# Nanobody mutations against a Bradyrhizobium cofactor biosynthesis domain protein

The target is a dinitrogenase iron-molybdenum cofactor biosynthesis domain-containing protein from Bradyrhizobium, possibly represented here by a single domain. The site combines a glutamate-bearing helix, an exposed strand edge and neighbouring loops. All structures and binding effects described here are computed, and none is measured.

Target sequence: MKIDSTTFGTITIDGKTYEHDVVVRLSGEIVKRKKKLSKKLHGTSHVLSEDEARFLFERGCDQVVIGSGQMGNVHLSPEAEAYFERKGCEVLLKPTPEAIQMFNRSRARRIGLFHVTC

Starting nanobody, 124 residues: QVQLQESGGGLVQAGDSLRLSCAASGRIFNIPTMGWFRQAPGKEREFVAGISWAGGRTHYADFVKGRFTISRDNVKNTVYLQMNSLKPEDTAVYYCAARDFLSRNFDAERFDYWGQGTQVTVSS

In silico complex, binder last:
């Protein structure tokens, strides 16, 4: 499974283009980001909430790769940082164009969250 | 690319305090981890302290024992190391370091960006 490319508003994975934020599960399954879990607590999807971190985490995950958007706008809330630390899960945070390269190179058991709409 | 520049080193007497600063510049997008390492002559570079971006979560090497405090100013993109009750054993070159990920592993090999270092010398 490979993340092929990203543009403003899109991400292409295994030849399929998505026009929304996506989560890549440990299995390789692609699902839509649950932005409401962050918006509910912080008023924006640019601050990742603890609830969204719980949604992202799967047992056996070593690493979460976060694409923070073309402009690098997404970051973790303090509670989300603490959650991933307690789970022993490493969190890589980069603008989405760089994050997809990190995701493709990683040999860890990793999950991806890719913000693409800004 | 991230560039790191340390300042604040110098010569002091045992028991004195120093405050080190590390200014980050270049492409700066919420650098997840910044920290300090040190290297004494003939020794390996060792972790001193680390701090996260969002929560300001801090980690310290055991030898610190509450004498040093790391902090960061995210507006200035600067990290500080307040060193109190300095001992001759603290004599070393102190390096600022950064990486694009959060992890409980603070081995030097896990850091991507390094400053040039600032000398701290503590006389007895």
């Amino acid at each position: 499974m490979k993340i092929d490319s990203t543009t403003f508003g899109t991400i292409t994975i295994d030849g399929k283009t998505y026009e929304h934020d996506v989560v890549v599960r440990l299995s390789g399954e692609i699902v839509k980001r649950k932005k409401k879990l962050s918006k509910k607590l912080h008023g924006t999807s640019h601050v990742l909430s603890e609830d969204e971190a719980r949604f992202l985490f799967e047992r056996g995950c070593d690493q979460v790769v976060i694409g923070s958007g073309q402009m690098g706008n997404v970051h973790l809330s303090p509670e989300a940082e603490a959650y991933f630390e307690r789970k022993g899960c490493e969190v890589l945070l980069k603008p989405t164009p760089e994050a997809i390269q990190m995701f493709n190179r990683s040999r860890a058991r990793r999950i991806g969250l890719f913000h693409v709409t800004c | 690319q991230v560039q790191l520049q340390e300042s604040g080193g110098g010569l002091v007497q045992a028991g004195d305090s120093l405050r080190l600063s590390c200014a980050a510049s270049g492409r700066i997008f919420n650098i997840p981890t910044m920290g300090w390492f040190r290297q004494a002559p003939g020794k390996e570079r060792e972790f001193v302290a680390g701090i996260s971006w969002a929560g300001g979560r801090t980690h310290y090497a055991d030898f610190v024992k509450g004498r040093f405090t790391i902090s960061r100013d995210n507006v200035k993109n600067t990290v500080y190391l307040q060193m109190n009750s300095l001992k001759p054993e603290d004599t070393a070159v102190y390096y600022c370091a950064a990486r694009d990920f959060l992890s409980r592993n603070f081995d030097a090999e896990r850091f991507d960006y390094w400053g040039q270092g600032t000398q701290v010398t503590v006389s007895s």

Numbering runs sequentially along each chain rather than by an antibody scheme. In the starting model, the binder's CDR2 loop meets target Glu81 and Glu85 on the helix, CDR3 pairs with the strand backbone at target Val91 and Leu93, and CDR1 reaches the loops. Each variant is built on the current lead, initially this starting design, and every mutation is in the binder.

## Serine 52 to threonine and aspartate 100 to asparagine

Set against the current lead, the Thr52/Asn100 variant shows inferior predicted binding. In CDR2, Thr52 keeps serine's hydrogen bond to target Glu81 and adds packing there. In CDR3, Asn100 retains the backbone bond to target Leu93 and contact with Lys94, but its neutral amide gives up the Lys94 salt bridge. Either mutation could be responsible, and neither is kept.

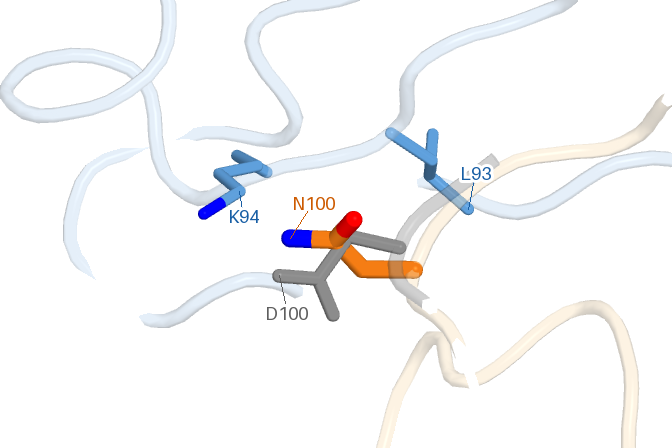
Aspartate 100 to asparagine beside target Leu93 and Lys94, with the old side chain gray, the new one orange and target residues blue. Only one of the repeated predictions is pictured each time, with dashes for its possible hydrogen bonds; the text goes by what most predictions agree on, which may be fewer bonds.

## Alanine 54 to tryptophan and aspartate 100 to glutamate

Introducing Trp54 and Glu100 greatly weakens predicted affinity. Ala54 in CDR2 rests against target Glu81 and bonds to it through the backbone, whereas tryptophan lies against target His75 instead. Glu100 preserves the salt bridge to target Lys94 but loses the Leu93 backbone bond and approaches the like-charged Glu98. Binder Pro32 also leaves target Leu93. The larger side chains may displace both loops.

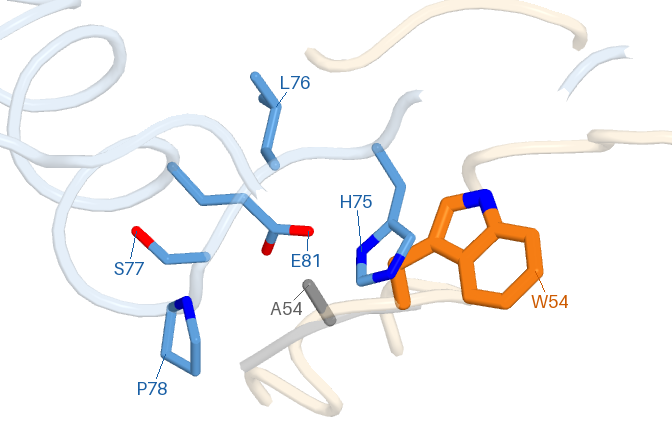
Alanine 54 to tryptophan, with target His75, Leu76, Pro78 and Glu81.

## Serine 52 to isoleucine and arginine 104 to serine

Once Ile52 and Ser104 are in place, the binder is expected to grip far more loosely than the current lead. Isoleucine lacks the hydroxyl that bonds to target Glu81, and the short Ser104 in CDR3 only grazes target Glu85, where arginine packs. Target Leu93 loses its contacts with binder Pro32 and Asp100. New salt bridges from binder Arg57 and Arg99 to target Glu81 and Glu90, respectively, apparently do not compensate.

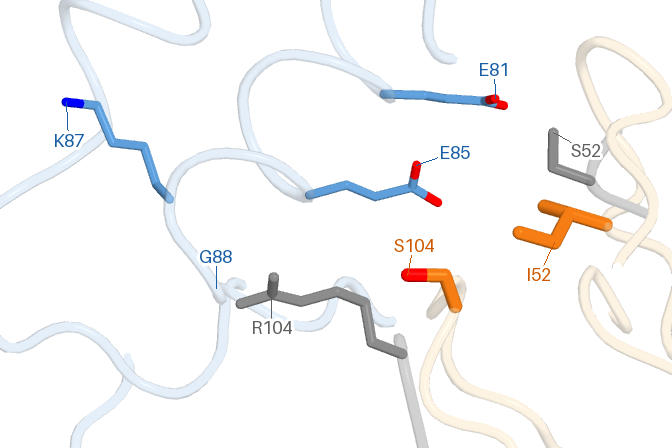
Serine 52 to isoleucine and arginine 104 to serine, with target Glu81, Glu85, Lys87 and Gly88.

## Glycine 55 to tyrosine and phenylalanine 101 to valine

Compared with the current lead, the Tyr55/Val101 variant is far inferior in modelled binding. Tyr55 in CDR2 trades glycine's backbone bond to target Glu81 for a bond to the Leu76 backbone and packing on Ser77, Pro78 and Glu81. Val101 in CDR3 touches target Glu90 and Leu92, as phenylalanine does. Binder Pro32 and Ala54 lose packing, and Arg99 replaces Arg110 as the salt-bridge partner of target Glu90, suggesting a wider shift in fit.

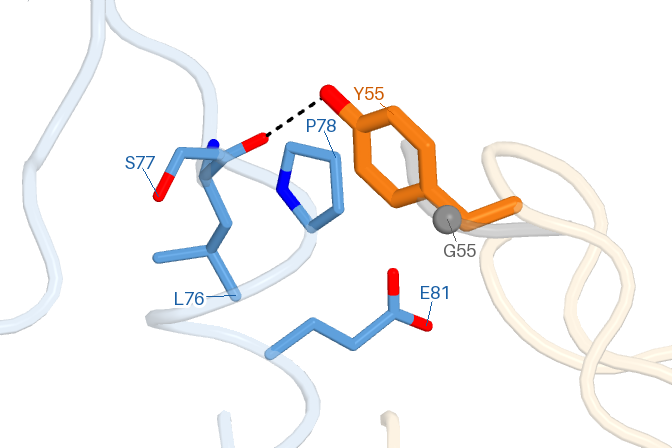
Glycine 55 to tyrosine, with target Leu76, Ser77, Pro78 and Glu81.

## Proline 32 to leucine and aspartate 100 to asparagine

Together, Leu32 and Asn100 improve predicted affinity. Pro32 in CDR1 reaches only target Leu93, while leucine covers a hydrophobic patch of Leu76, Val91 and Leu93. Asn100 keeps the backbone pairing and replaces the salt bridge to target Lys94 with a hydrogen bond. Binder Asn30 gains bonds to target Ser68 and the Val74 backbone, plus packing on Leu93, although binder Arg104 stops packing on target Glu85.

Better burial of the patch is a plausible explanation, but the two mutations are not separated. Both pass into the current lead.

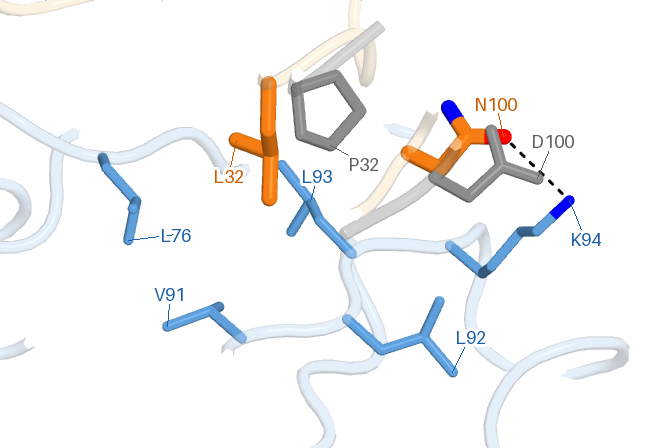
Proline 32 to leucine and aspartate 100 to asparagine, with target Leu76, Val91, Leu93 and Lys94.

## Alanine 54 to aspartate

With Asp54, the binder is predicted to hold the target far more loosely. No reliable pose emerges, so its contacts are unknown. Alanine sits against target Glu81 and offers it a backbone hydrogen bond, so a second carboxylate here probably causes repulsion.

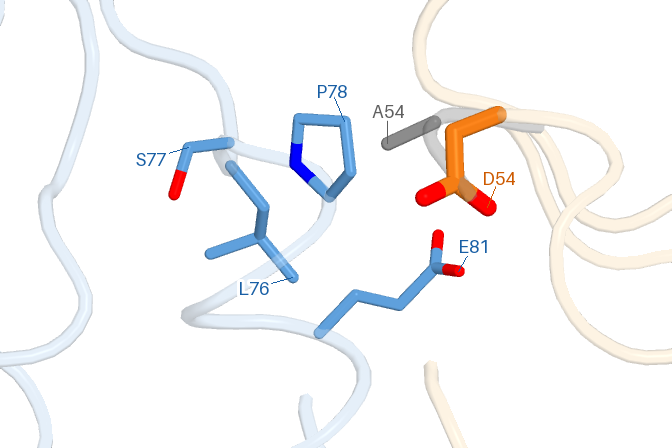
Alanine 54 to aspartate, laid onto the earlier design's pose, with target Leu76, Ser77, Pro78 and Glu81.

## Tryptophan 53 to histidine and serine 103 to histidine

Against the current lead, the His53/His103 variant has far inferior predicted binding. Beforehand, Trp53 in CDR2 only brushes target Glu81, while Ser103 in CDR3 packs against and hydrogen-bonds to target Glu90. The variant cannot be placed with confidence. A ring may fit poorly in serine's place, or tryptophan may support its own loop.

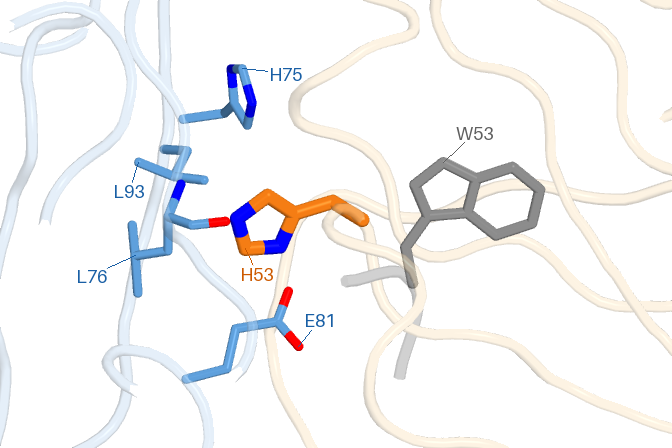
Tryptophan 53 to histidine, with target His75, Leu76, Glu81 and Leu93.

## Phenylalanine 29 to leucine and threonine 33 to glutamine

The combination of Leu29 and Gln33 in CDR1 improves computed affinity. Phe29 packs against target Gly72 and Pro95, whereas leucine merely skims Met71, Gly72 and Asn73. Thr33 has no consistent target contact, and glutamine only just reaches target Glu85. These contacts do not explain the gain. Both mutations are carried forward.

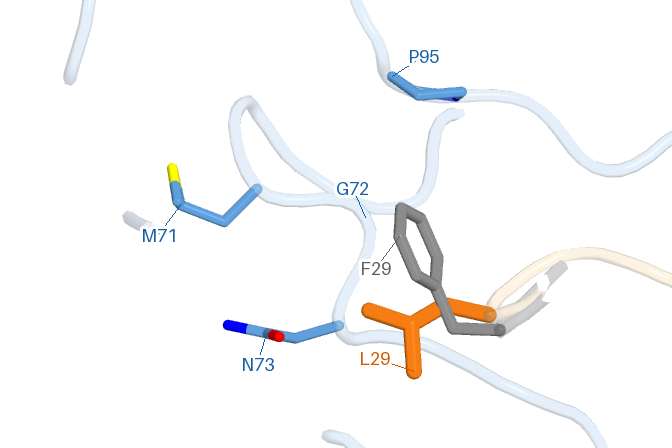
Phenylalanine 29 to leucine, with target Met71, Gly72, Asn73 and Pro95.

## Leucine 32 to proline and phenylalanine 101 to isoleucine

Once Pro32 and Ile101 are introduced, the binder is expected to grip about as tightly as the current lead. Proline keeps target Leu93 but gives up Leu76 and Val91, and isoleucine has only glancing contact with target Glu90, Val91 and Leu92, where phenylalanine packs. New contacts, including those of binder Arg57 and His59 with target Glu85, may offset the losses. Leu32 thus appears dispensable in this combination, but the lead is unchanged.

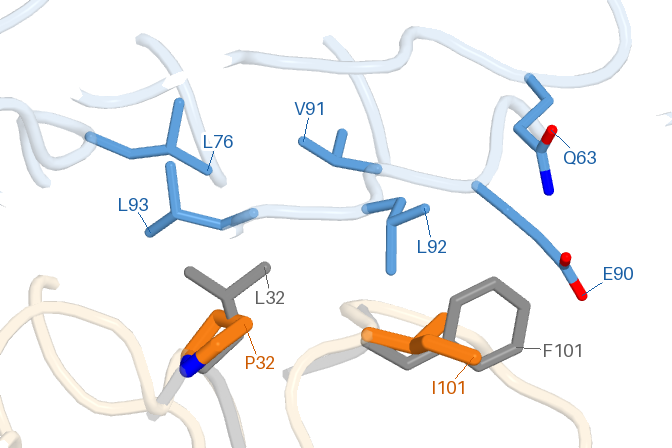
Leucine 32 to proline and phenylalanine 101 to isoleucine, with target Leu76 and Glu90 through Leu93.

## Asparagine 30 to lysine and leucine 102 to histidine

Set against the current lead, the Lys30/His102 variant is far inferior in predicted binding. Asn30 in CDR1 bonds to target Ser68 and the Gly72 backbone. Leu102 in CDR3 nestles among target Glu81, Glu85 and Val91 and pairs with the Val91 backbone. The variant yields no trustworthy pose. Lysine may be too long for asparagine's bonds, and a polar ring may suit leucine's niche poorly.

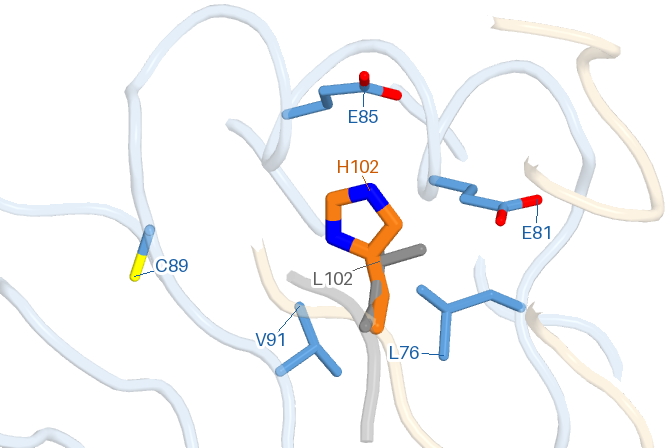
Leucine 102 to histidine, with target Leu76, Glu81, Glu85 and Val91.

## Leucine 29 to phenylalanine

Returning to Phe29 leaves predicted affinity essentially as it is. The restored ring rests on target Gly72, replacing leucine's faint loop contacts. Because this reversal costs nothing evident, Gln33 is the likelier source of the earlier gain, perhaps through an effect on loop shape. Leu29 stays.

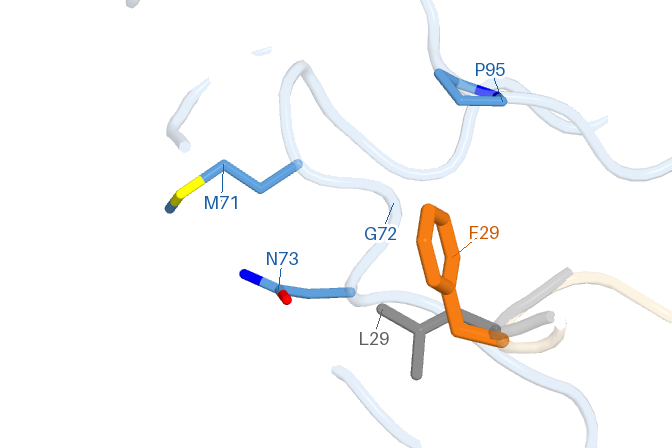
Leucine 29 to phenylalanine, with target Met71, Gly72, Asn73 and Pro95.

## Serine 52 to threonine and asparagine 100 to aspartate

With Thr52 and Asp100, the binder is expected to grip far more loosely than the current lead. Threonine matches serine's contacts with target Glu81, and aspartate exchanges the hydrogen bond to target Lys94 for a salt bridge. Binder Asn30 loses its bond to target Gly72. These modest changes hardly explain so large a drop. Thr52 accompanies a loss with either residue at position 100, which makes it suspect, though it is never tested alone.

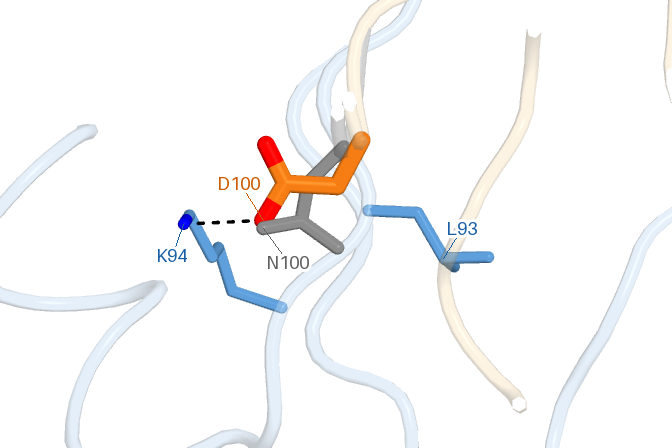
Asparagine 100 to aspartate, with target Leu93 and Lys94.

## Asparagine 30 to histidine and leucine 102 to isoleucine

Compared with the current lead, the His30/Ile102 variant shows far inferior modelled binding. Histidine keeps the bond to target Ser68 but only packs against Gly72. Isoleucine retains leucine's contacts, yet binder Leu32 leaves target Leu76 and Val91, and binder Ser52 moves its hydrogen bond from target Glu81 to Glu85. Branching close to the backbone at position 102 may disturb these neighbours, although His30 could also be responsible.

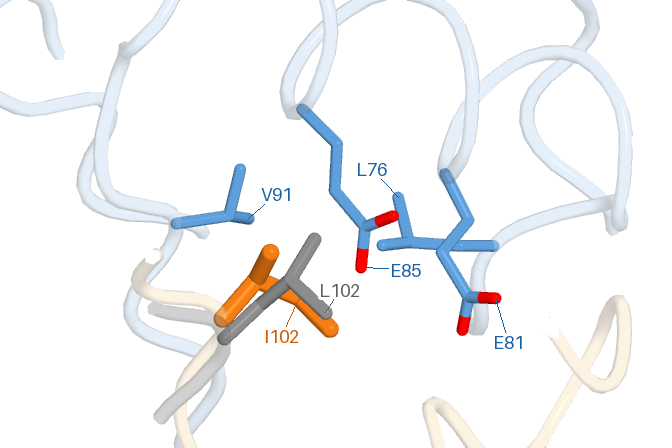
Leucine 102 to isoleucine, with target Leu76, Glu81, Glu85 and Val91.

## Glycine 55 to tyrosine and asparagine 100 to valine

Introducing Tyr55 and Val100 greatly weakens computed affinity. Here tyrosine preserves the backbone bond to target Glu81 and lies against Pro78, Glu81 and Ala82, while binder Arg57 loses contact with that alanine. Valine keeps the pairing with target Leu93, but its side chain cannot hydrogen-bond to Lys94. Either crowding in CDR2 or the missing polar group could account for the loss.

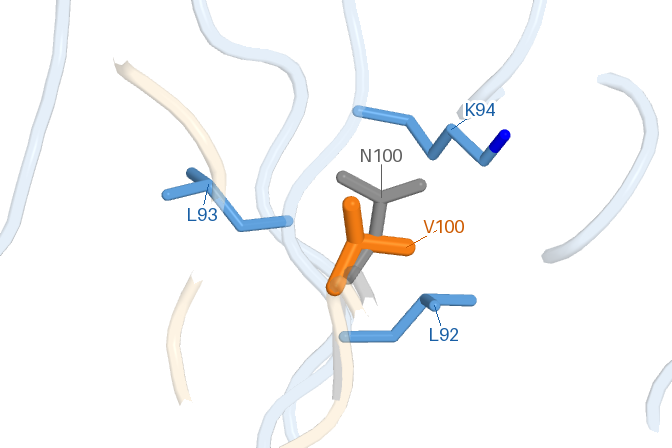
Asparagine 100 to valine, with target Leu92, Leu93 and Lys94.

## Alanine 54 to isoleucine and leucine 102 to phenylalanine

Once Ile54 and Phe102 are in place, the predicted grip is far looser than the current lead's. Isoleucine touches target Leu76 but forfeits alanine's backbone bond to Glu81. Phenylalanine keeps the strand pairing and contact with target Glu85 while losing the packing against Glu81 and Val91. Binder Asn30 also loses its hydrogen bonds to the target, suggesting that added bulk unseats the interface.

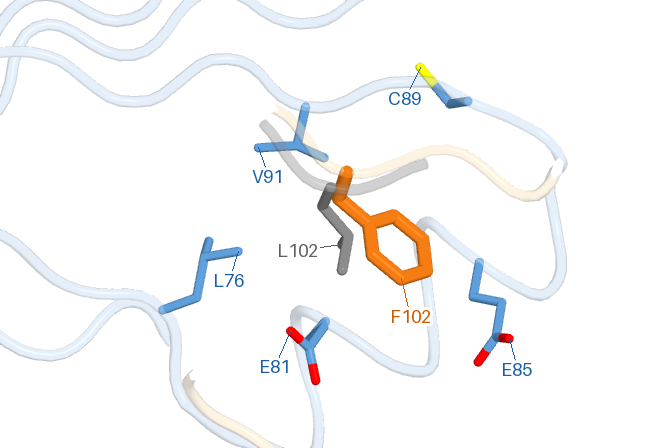
Leucine 102 to phenylalanine, with target Leu76, Glu81, Glu85 and Val91.

## Phenylalanine 101 to leucine

Set against the current lead, the Leu101 variant shows superior predicted binding. Phenylalanine lies against target Glu90, Val91 and Leu92, and leucine retains Glu90 and Leu92. No new contact explains the gain, but a smaller, more flexible side chain may settle more easily over the strand. The mutation is kept.

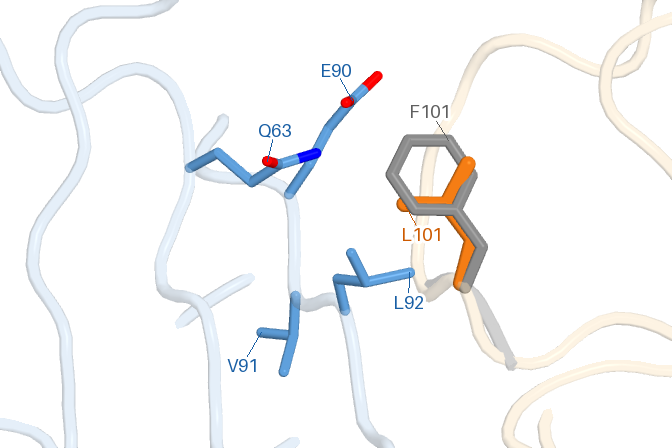
Phenylalanine 101 to leucine, with target Gln63, Glu90, Val91 and Leu92.

## The final design and what the predictions favor

The best design carries Leu29, Leu32, Gln33, Asn100 and Leu101. Its predicted binding is far better than the starting design's, and its interface is modelled with confidence.

Final sequence: QVQLQESGGGLVQAGDSLRLSCAASGRILNILQMGWFRQAPGKEREFVAGISWAGGRTHYADFVKGRFTISRDNVKNTVYLQMNSLKPEDTAVYYCAARNLLSRNFDAERFDYWGQGTQVTVSS

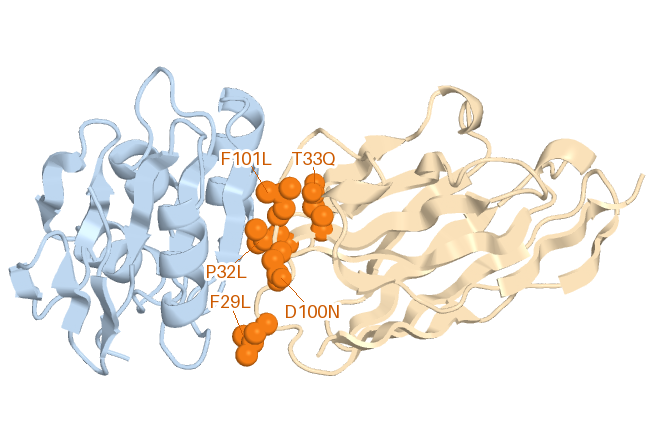
The final complex, with the target pale blue, the binder pale orange and side chains that differ from the start as orange spheres.

Along the strand, the predictions favor backbone pairing of binder positions 100 and 102 with target Leu93 and Val91. The preferred side chains are a small neutral amide at 100 and leucines at 101 and 102, with binder Ser103 and Arg110 engaging target Glu90. In CDR1, Asn30 bonds to the target's loops, Leu32 covers its hydrophobic patch and Gln33 probably helps, while position 29 accepts leucine or phenylalanine.

At the helix, the predictions favor a compact CDR2, with binder Ser52, Ala54 and Gly55 donating hydrogen bonds to target Glu81 and binder Arg57 pairing with target Glu85. They argue most directly against an acidic residue at binder position 54. On the less certain evidence of paired mutations, they also discourage larger side chains at 52, 54, 55 and 103, and replacement of binder Asn30 or Leu102.